# Designing a minibinder against a Dyella alpha bundle tail domain

The target is the DesA/ISL3 alpha bundle tail domain-containing protein from Dyella sp.

Target sequence: RERMQAVLAKRPALKTVCEFRNRLAELMEQRGADQALKGLQQWIVEAEQSGIRALQEFAQRLKGYSVASSV

Starting binder sequence: GLVMKPMKGLTLEEFQKYLEGLSLSELKAYGIFAWEANLKALKEILEEMKKEGDDEEDVEDLAEYIKETEKSIEKYKEALAAQ

Folding the sequences together gives this model.
Amino acid sequence: RERMQAVLAKRPALKTVCEFRNRLAELMEQRGADQALKGLQQWIVEAEQSGIRALQEFAQRLKGYSVASSV
Amino acid sequence: GLVMKPMKGLTLEEFQKYLEGLSLSELKAYGIFAWEANLKALKEILEEMKKEGDDEEDVEDLAEYIKETEKSIEKYKEALAAQ
């Protein structure tokens, strides 16, 4: 019996956040930059429109950060 | 190692174009950054469930899911740093 499935059915916001989490897990398993790029790009767009406050706020802030190498 | 540095905020279209120039490892660094925000959202829902008096079994199930998520984030951080 899937206990998390019962919790997800009771709380749609939780189901949404879990779906976003699963997509990030898929991203980390990508072997090609093209597939990872498309996955991340889509995740950001949908997070901004998700209705989930923490994800929307993060997607807004994310566009103010670059990635760089440290020495 | 890869680090996240503040920059002037970009529009969505500018940011999407910026991402196009990144390597797989750099894209995954953003993925980890996003995953930590997702973890925050999960923890906020857990606190709501506790305050709203949800069944303890449901609270425990989510708490375990959060713990597994933390382990996954750490695993991928280590994997990315080893690259």
């Amino acid at each position: 019996r899937e206990r998390m499935q019962a919790v997800l059915a009771k709380r749609p916001a939780l189901k949404t956040v879990c779906e976003f989490r699963n997509r990030l897990a898929e991203l980390m398993e990508q072997r090609g930059a093209d597939q990872a790029l498309k996955g991340l790009q889509q995740w950001i767009v949908e997070a901004e429109q998700s209705g989930i406050r923490a994800l929307q706020e993060f997607a807004q802030r994310l566009k103010g950060y670059s990635v760089a190498s440290s020495v | 190692g890869l680090v996240m540095k503040p920059m002037k905020g970009l529009t969505l279209e500018e940011f999407q174009k910026y991402l196009e120039g990144l390597s797989l490892s750099e894209l995954k660094a953003y993925g980890i950054f996003a995953w930590e925000a997702n973890l925050k959202a999960l923890k906020e829902i857990l606190e709501e469930m506790k305050k709203e008096g949800d069944d303890e079994e449901d609270v425990e199930d989510l708490a375990e899911y959060i713990k597994e998520t933390e382990k996954s984030i750490e695993k991928y951080k280590e994997a990315l740093a080893a690259q």

All structures and outcomes here are computed predictions, not laboratory measurements.

## 1. L24F and A29Q

The L24F/A29Q variant brings no predicted gain or loss. In the binder's second helix, Leu24 rests against target Arg31 and Ala33, and phenylalanine extends that contact to Gln30, Gly32 and Ala36. Ala29 only grazes target Val67, and glutamine finds no steady partner. The wider footprint brings no net benefit, so the starting design remains the baseline.

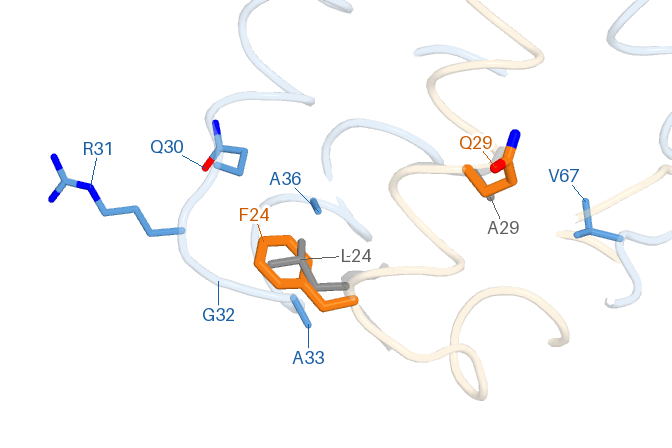
L24F and A29Q near target Arg31, Ala33, Ala36 and Val67, with old side chains gray, new ones orange and target residues blue. Only one of the repeated predictions is pictured each time, with dashes for its possible hydrogen bonds; some don't hold up in repeat predictions, and the text doesn't count them.

## 2. Q16N and A34S

For the Q16N/A34S variant, the interface is predicted to bind better. In the binder's first helix, Asn16 stays against target Gln41 but loses glutamine's side-chain hydrogen bond. In the second, Ser34 touches target Leu24, Trp43 and Phe58, as alanine did. Binder Asn38 also moves its hydrogen bond from the backbone of target Val17 to that of Arg21. These changes do not clearly explain the gain, and neither substitution can be credited alone. Both enter the baseline.

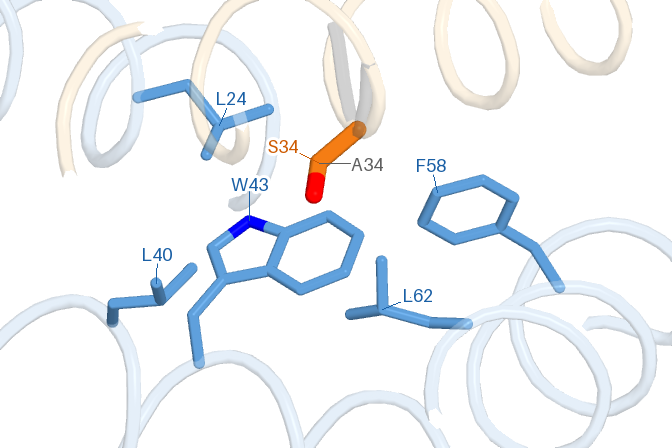
A34S beside target Leu24, Trp43 and Phe58.

## 3. F15Y

If we introduce F15Y, we can expect looser binding. Both rings, projecting from the binder's first helix, contact target Ile44, Leu62 and Lys63. Tyrosine's hydroxyl gains no hydrogen bond to the target, so the cost may come from placing a polar group in a largely nonpolar site. Phe15 stays.

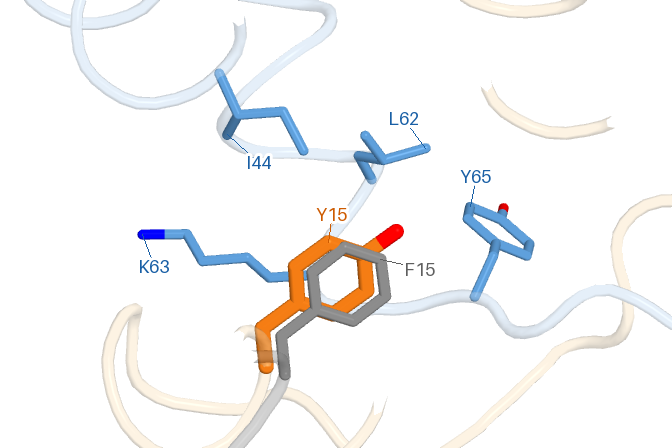
F15Y beside target Ile44, Leu62 and Lys63.

## 4. L12M

Variant L12M, modelled against the target, shows essentially unchanged affinity. Leu12, in the binder's first helix, leans on target Lys63, and the longer methionine also reaches Ile44. Either hydrophobic side chain seems adequate, and the baseline keeps leucine.

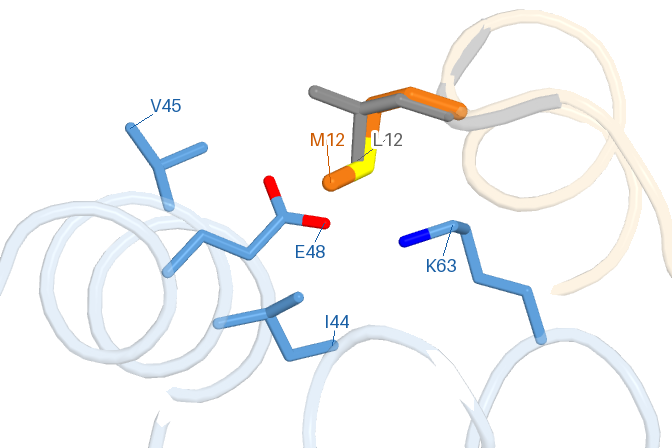
L12M near target Ile44 and Lys63.

## 5. M7L

Predicted binding under M7L is impaired. Met7, in the loop after the binder's strand, lies along target Gly64, Tyr65 and Ser66 and makes a backbone hydrogen bond with Gly64. Leucine keeps only the Tyr65 contact. Its branched shape probably fits this stretch less well than a flexible chain, disturbing the backbone pairing too. Met7 is retained.

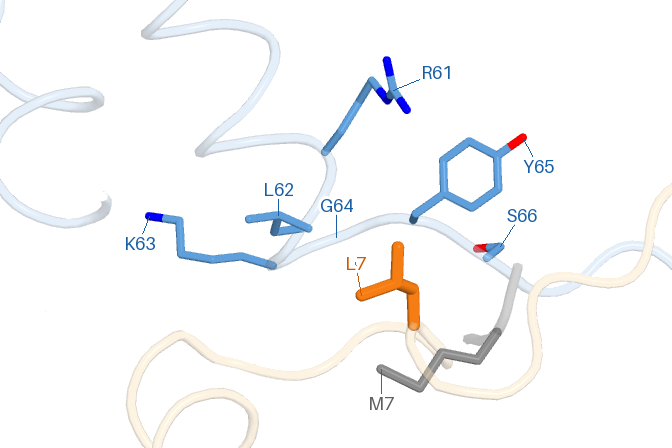
M7L beside target Gly64, Tyr65 and Ser66.

## 6. I32F

The I32F variant is dropped, with much weaker predicted binding. Ile32, in the binder's second helix, sits against target Met28, whereas phenylalanine hardly reaches it. The rigid ring may be unable to occupy the same space, although this one weakened contact does not fully explain so large a loss.

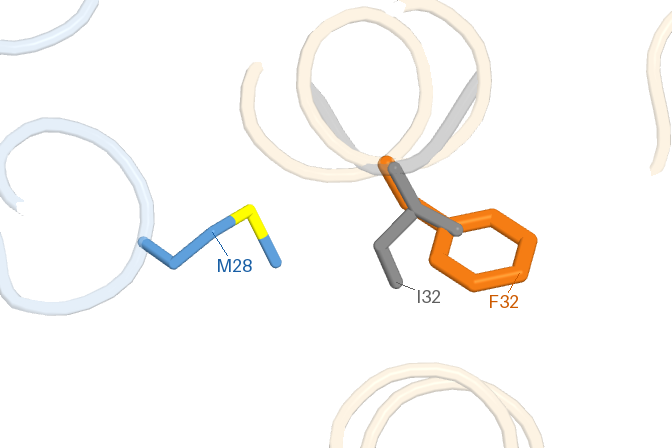
I32F beside target Met28.

## 7. F33M

For the F33M variant, the interface is predicted to bind about as well as before. From the binder's second helix, methionine contacts the same target residues as phenylalanine: Phe58, Leu62 and Tyr65. Hydrophobic bulk appears to matter more here than aromaticity. The baseline keeps Phe33.

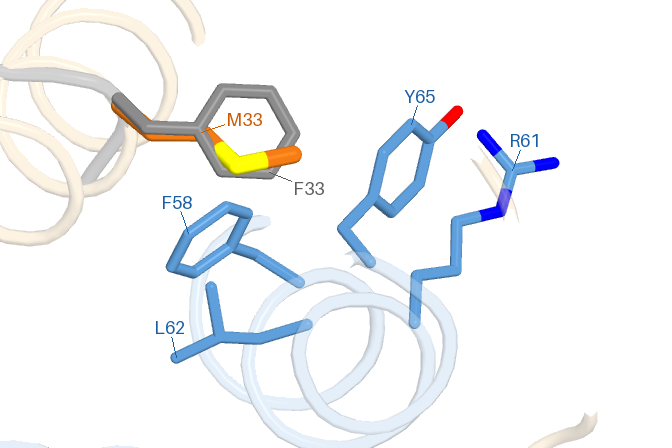
F33M beside target Phe58, Leu62 and Tyr65.

## 8. M4L and G31M

If we introduce M4L and G31M, the model predicts looser binding. On the binder's strand, Leu4 preserves methionine's contacts with target Tyr65 and Val67. In the second helix, Gly31 makes almost no contact, while methionine presses against target Leu27, Met28, Ala36 and Leu40. It may crowd a place where the helices approach closely, but the two effects cannot be separated. Neither substitution is kept.

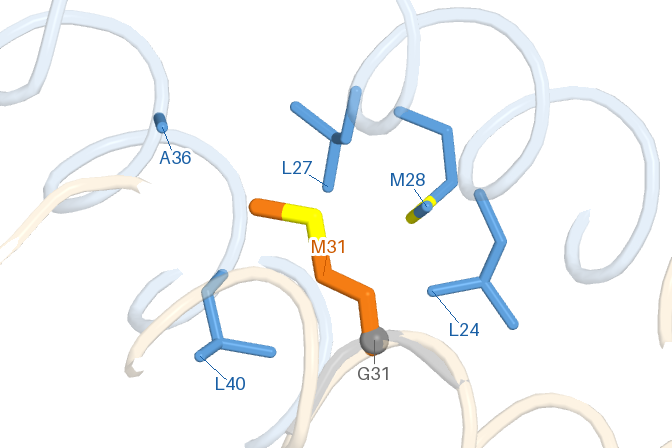
G31M among target Leu27, Met28, Ala36 and Leu40.

## 9. L27V

Variant L27V, set against the target, shows little change in computed affinity. Binder Leu27, in the second helix, touches target Ala33, Ala36 and Leu37, while valine touches Ala36 and Leu40. One set of nonpolar contacts seems to replace another. The baseline is unchanged.

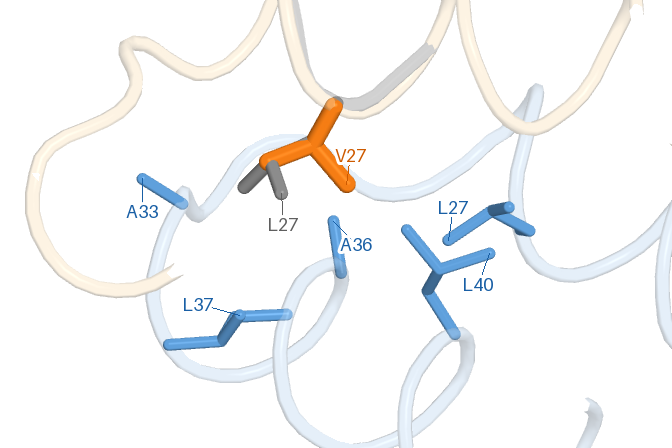
L27V near target Ala33, Ala36, Leu37 and Leu40.

## 10. M4V

Binding under M4V is predicted to weaken. Binder Met4 spans target Tyr65 and Val67, but the shorter valine reaches only Tyr65. Binder Val3 and Leu22 also lose packing against the target strand. Valine generally suits strands, so insufficient reach is a plausible cause. Leucine kept both contacts in step 8, where G31M may have caused the loss. Met4 stays.

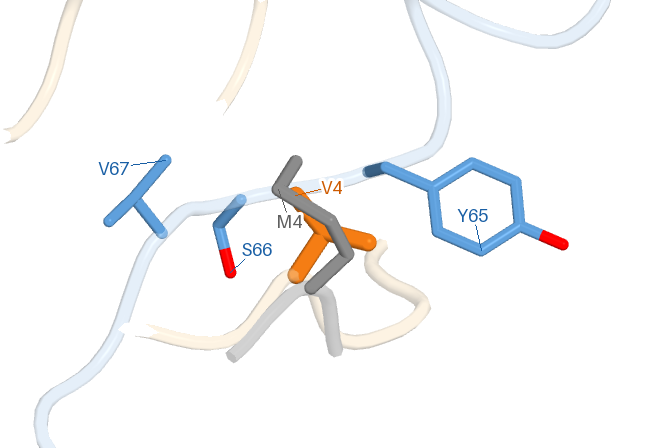
M4V beside target Tyr65 and Val67.

## 11. D54A

The D54A variant neither gains nor loses in predicted binding. Asp54, in the loop between the binder's second and third helices, forms a salt bridge with target Arg11 that alanine cannot make. The bridge may be dispensable because water competes for such charges and binder Glu52 also pairs with Arg11. The baseline keeps Asp54.

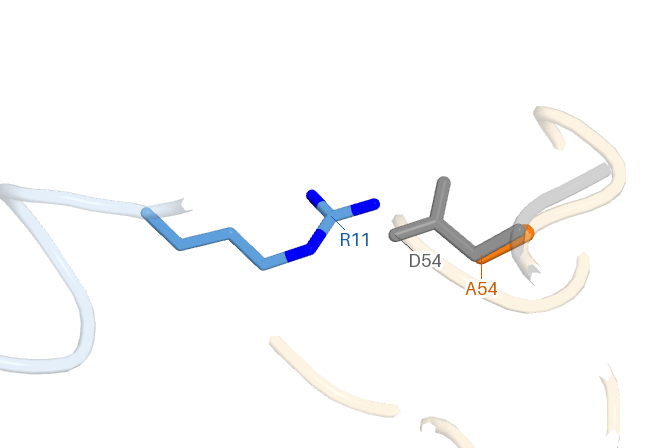
D54A near target Arg11.

## 12. W35L

For the W35L variant, the modelled interface binds better. Trp35, in the binder's second helix, covers target Arg21, Leu24, Ala25 and Met28, while leucine touches only Leu24. Binder Tyr76 also loses its hydrogen bond to target Glu29. Contacts alone therefore do not explain the gain; perhaps the smaller side chain lets the helices settle together more comfortably. W35L joins Q16N and A34S in the baseline.

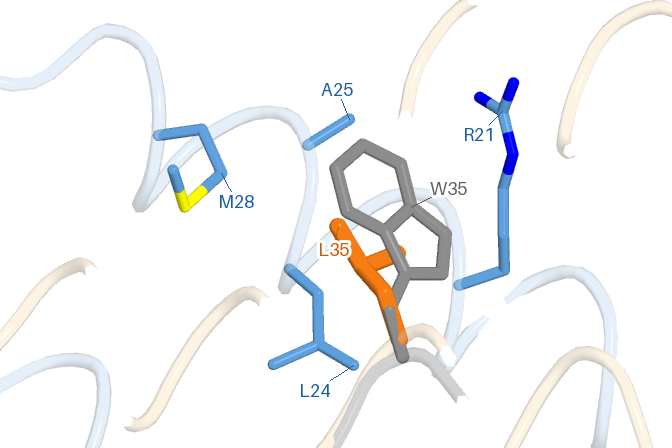
W35L near target Arg21, Leu24, Ala25 and Met28.

## 13. A41M

If we introduce A41M, we can expect binding to hold steady. Ala41, in the binder's second helix, touches target Val17, whereas methionine extends to Ala54, Leu55 and Phe58. Meanwhile, binder Ser34 loses contact with target Trp43. There seems to be room for a larger side chain but no reward for it, and Ala41 remains.

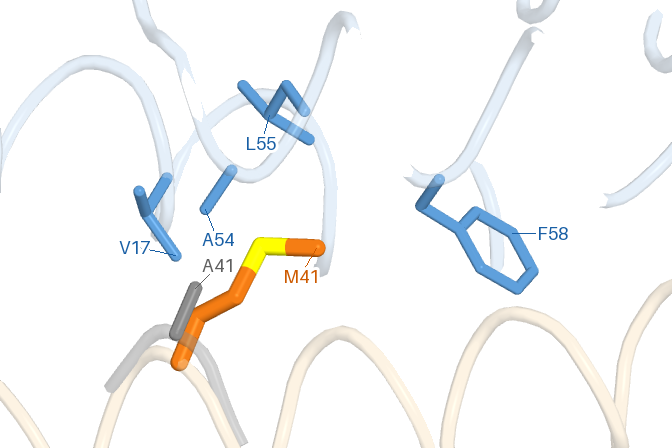
A41M near target Val17, Ala54, Leu55 and Phe58.

## 14. G1K and V3P

Variant G1K/V3P, modelled against the target, shows a loss in affinity. Both substitutions lie in the binder's strand. Lys1 loses glycine's backbone hydrogen bond with target Ser70. Pro3 keeps a backbone bond with Ala68 but loses valine's packing against Ala68 and Ser70. Proline has no amide hydrogen and generally suits strands poorly, so the pairing may fray, though either substitution could be responsible. Neither is carried forward.

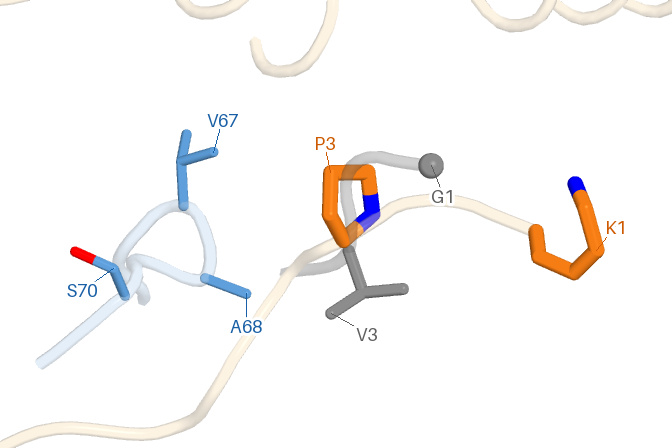
G1K and V3P near target Val67, Ala68 and Ser70.

## 15. L19I

Predicted binding under L19I is preserved. In the binder's first helix, isoleucine keeps leucine's contact with target Leu40 and adds Leu37, while binder Asn16 loses its hydrogen bond to target Gln41. This hydrophobic patch seems to accept either isomer. The baseline keeps Leu19.

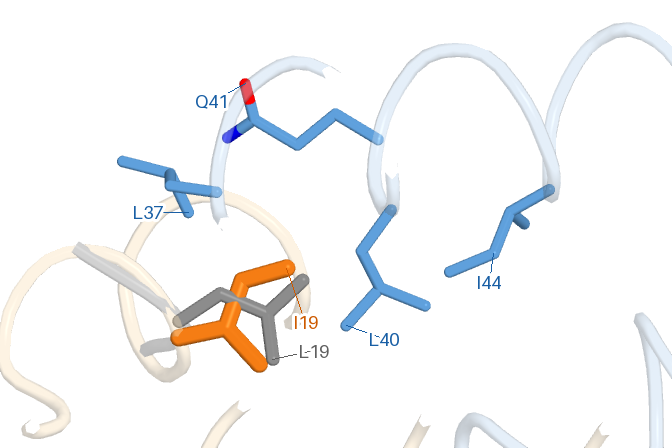
L19I near target Leu37, Leu40 and Gln41.

## 16. Y30S

The Y30S variant is set aside, as its predicted binding is far weaker. Tyr30, in the binder's second helix, nestles among target Leu40, Leu62, Tyr65, Ser66 and Val67 and hydrogen-bonds to the backbone of Tyr65. Serine loses that bond and nearly all the packing. It probably leaves a cavity where the target's helices meet its strand.

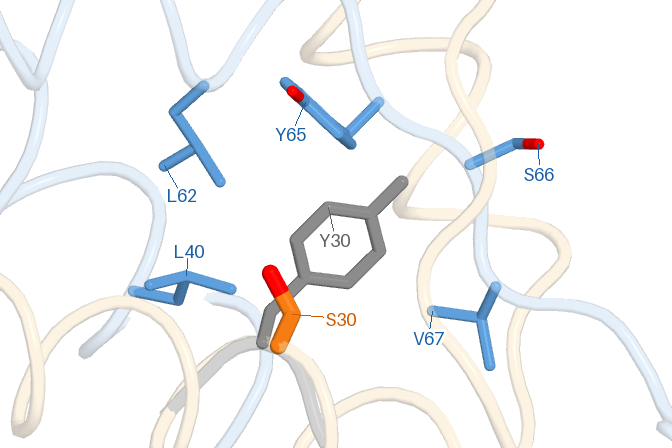
Y30S among target Leu40, Leu62, Tyr65, Ser66 and Val67.

## The resulting design

The best design is the baseline from step 12, carrying Q16N, A34S and W35L. It is predicted to bind far better than the starting design, with a confidently modelled interface.

Final sequence: GLVMKPMKGLTLEEFNKYLEGLSLSELKAYGIFSLEANLKALKEILEEMKKEGDDEEDVEDLAEYIKETEKSIEKYKEALAAQ

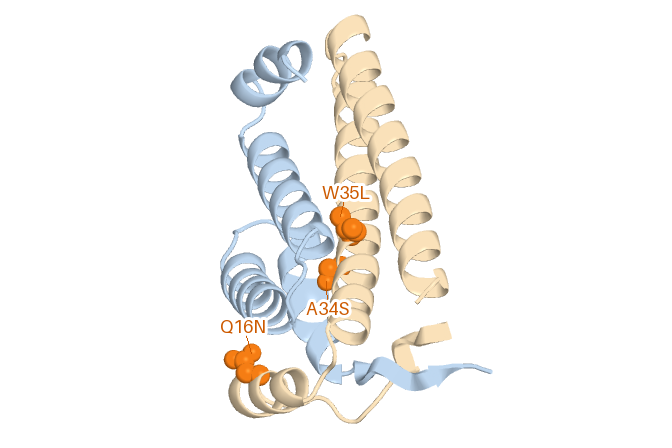
The final complex, with the target pale blue, the binder pale orange and side chains that differ from the start as orange spheres.

## What this target wants from a binder

The predictions favor a binder strand paired with target Ser66 to Ser70, supported by methionine at binder positions 4 and 7. Alongside it, they favor Phe15 against target Ile44 and Leu62, and Tyr30 filling the junction of helix and strand while bonding to the target's backbone.

Along the binder's second helix, fit appears to matter more than size. The favored residues are Ile32 against target Met28, Leu35 against target Leu24, and phenylalanine or methionine at position 33. Ser34 and the first helix's Asn16 are supported only as a pair. Binder positions 12, 19, 27 and 41 tolerate the hydrophobic alternatives tried, and the Asp54 salt bridge appears optional.

The predictions argue most strongly against shrinking Tyr30 to serine or placing phenylalanine at 32. They also disfavor a hydroxyl on Phe15, valine at 4, leucine at 7, and the combinations M4L/G31M and G1K/V3P. Extra contact alone is no reliable guide to better predicted binding.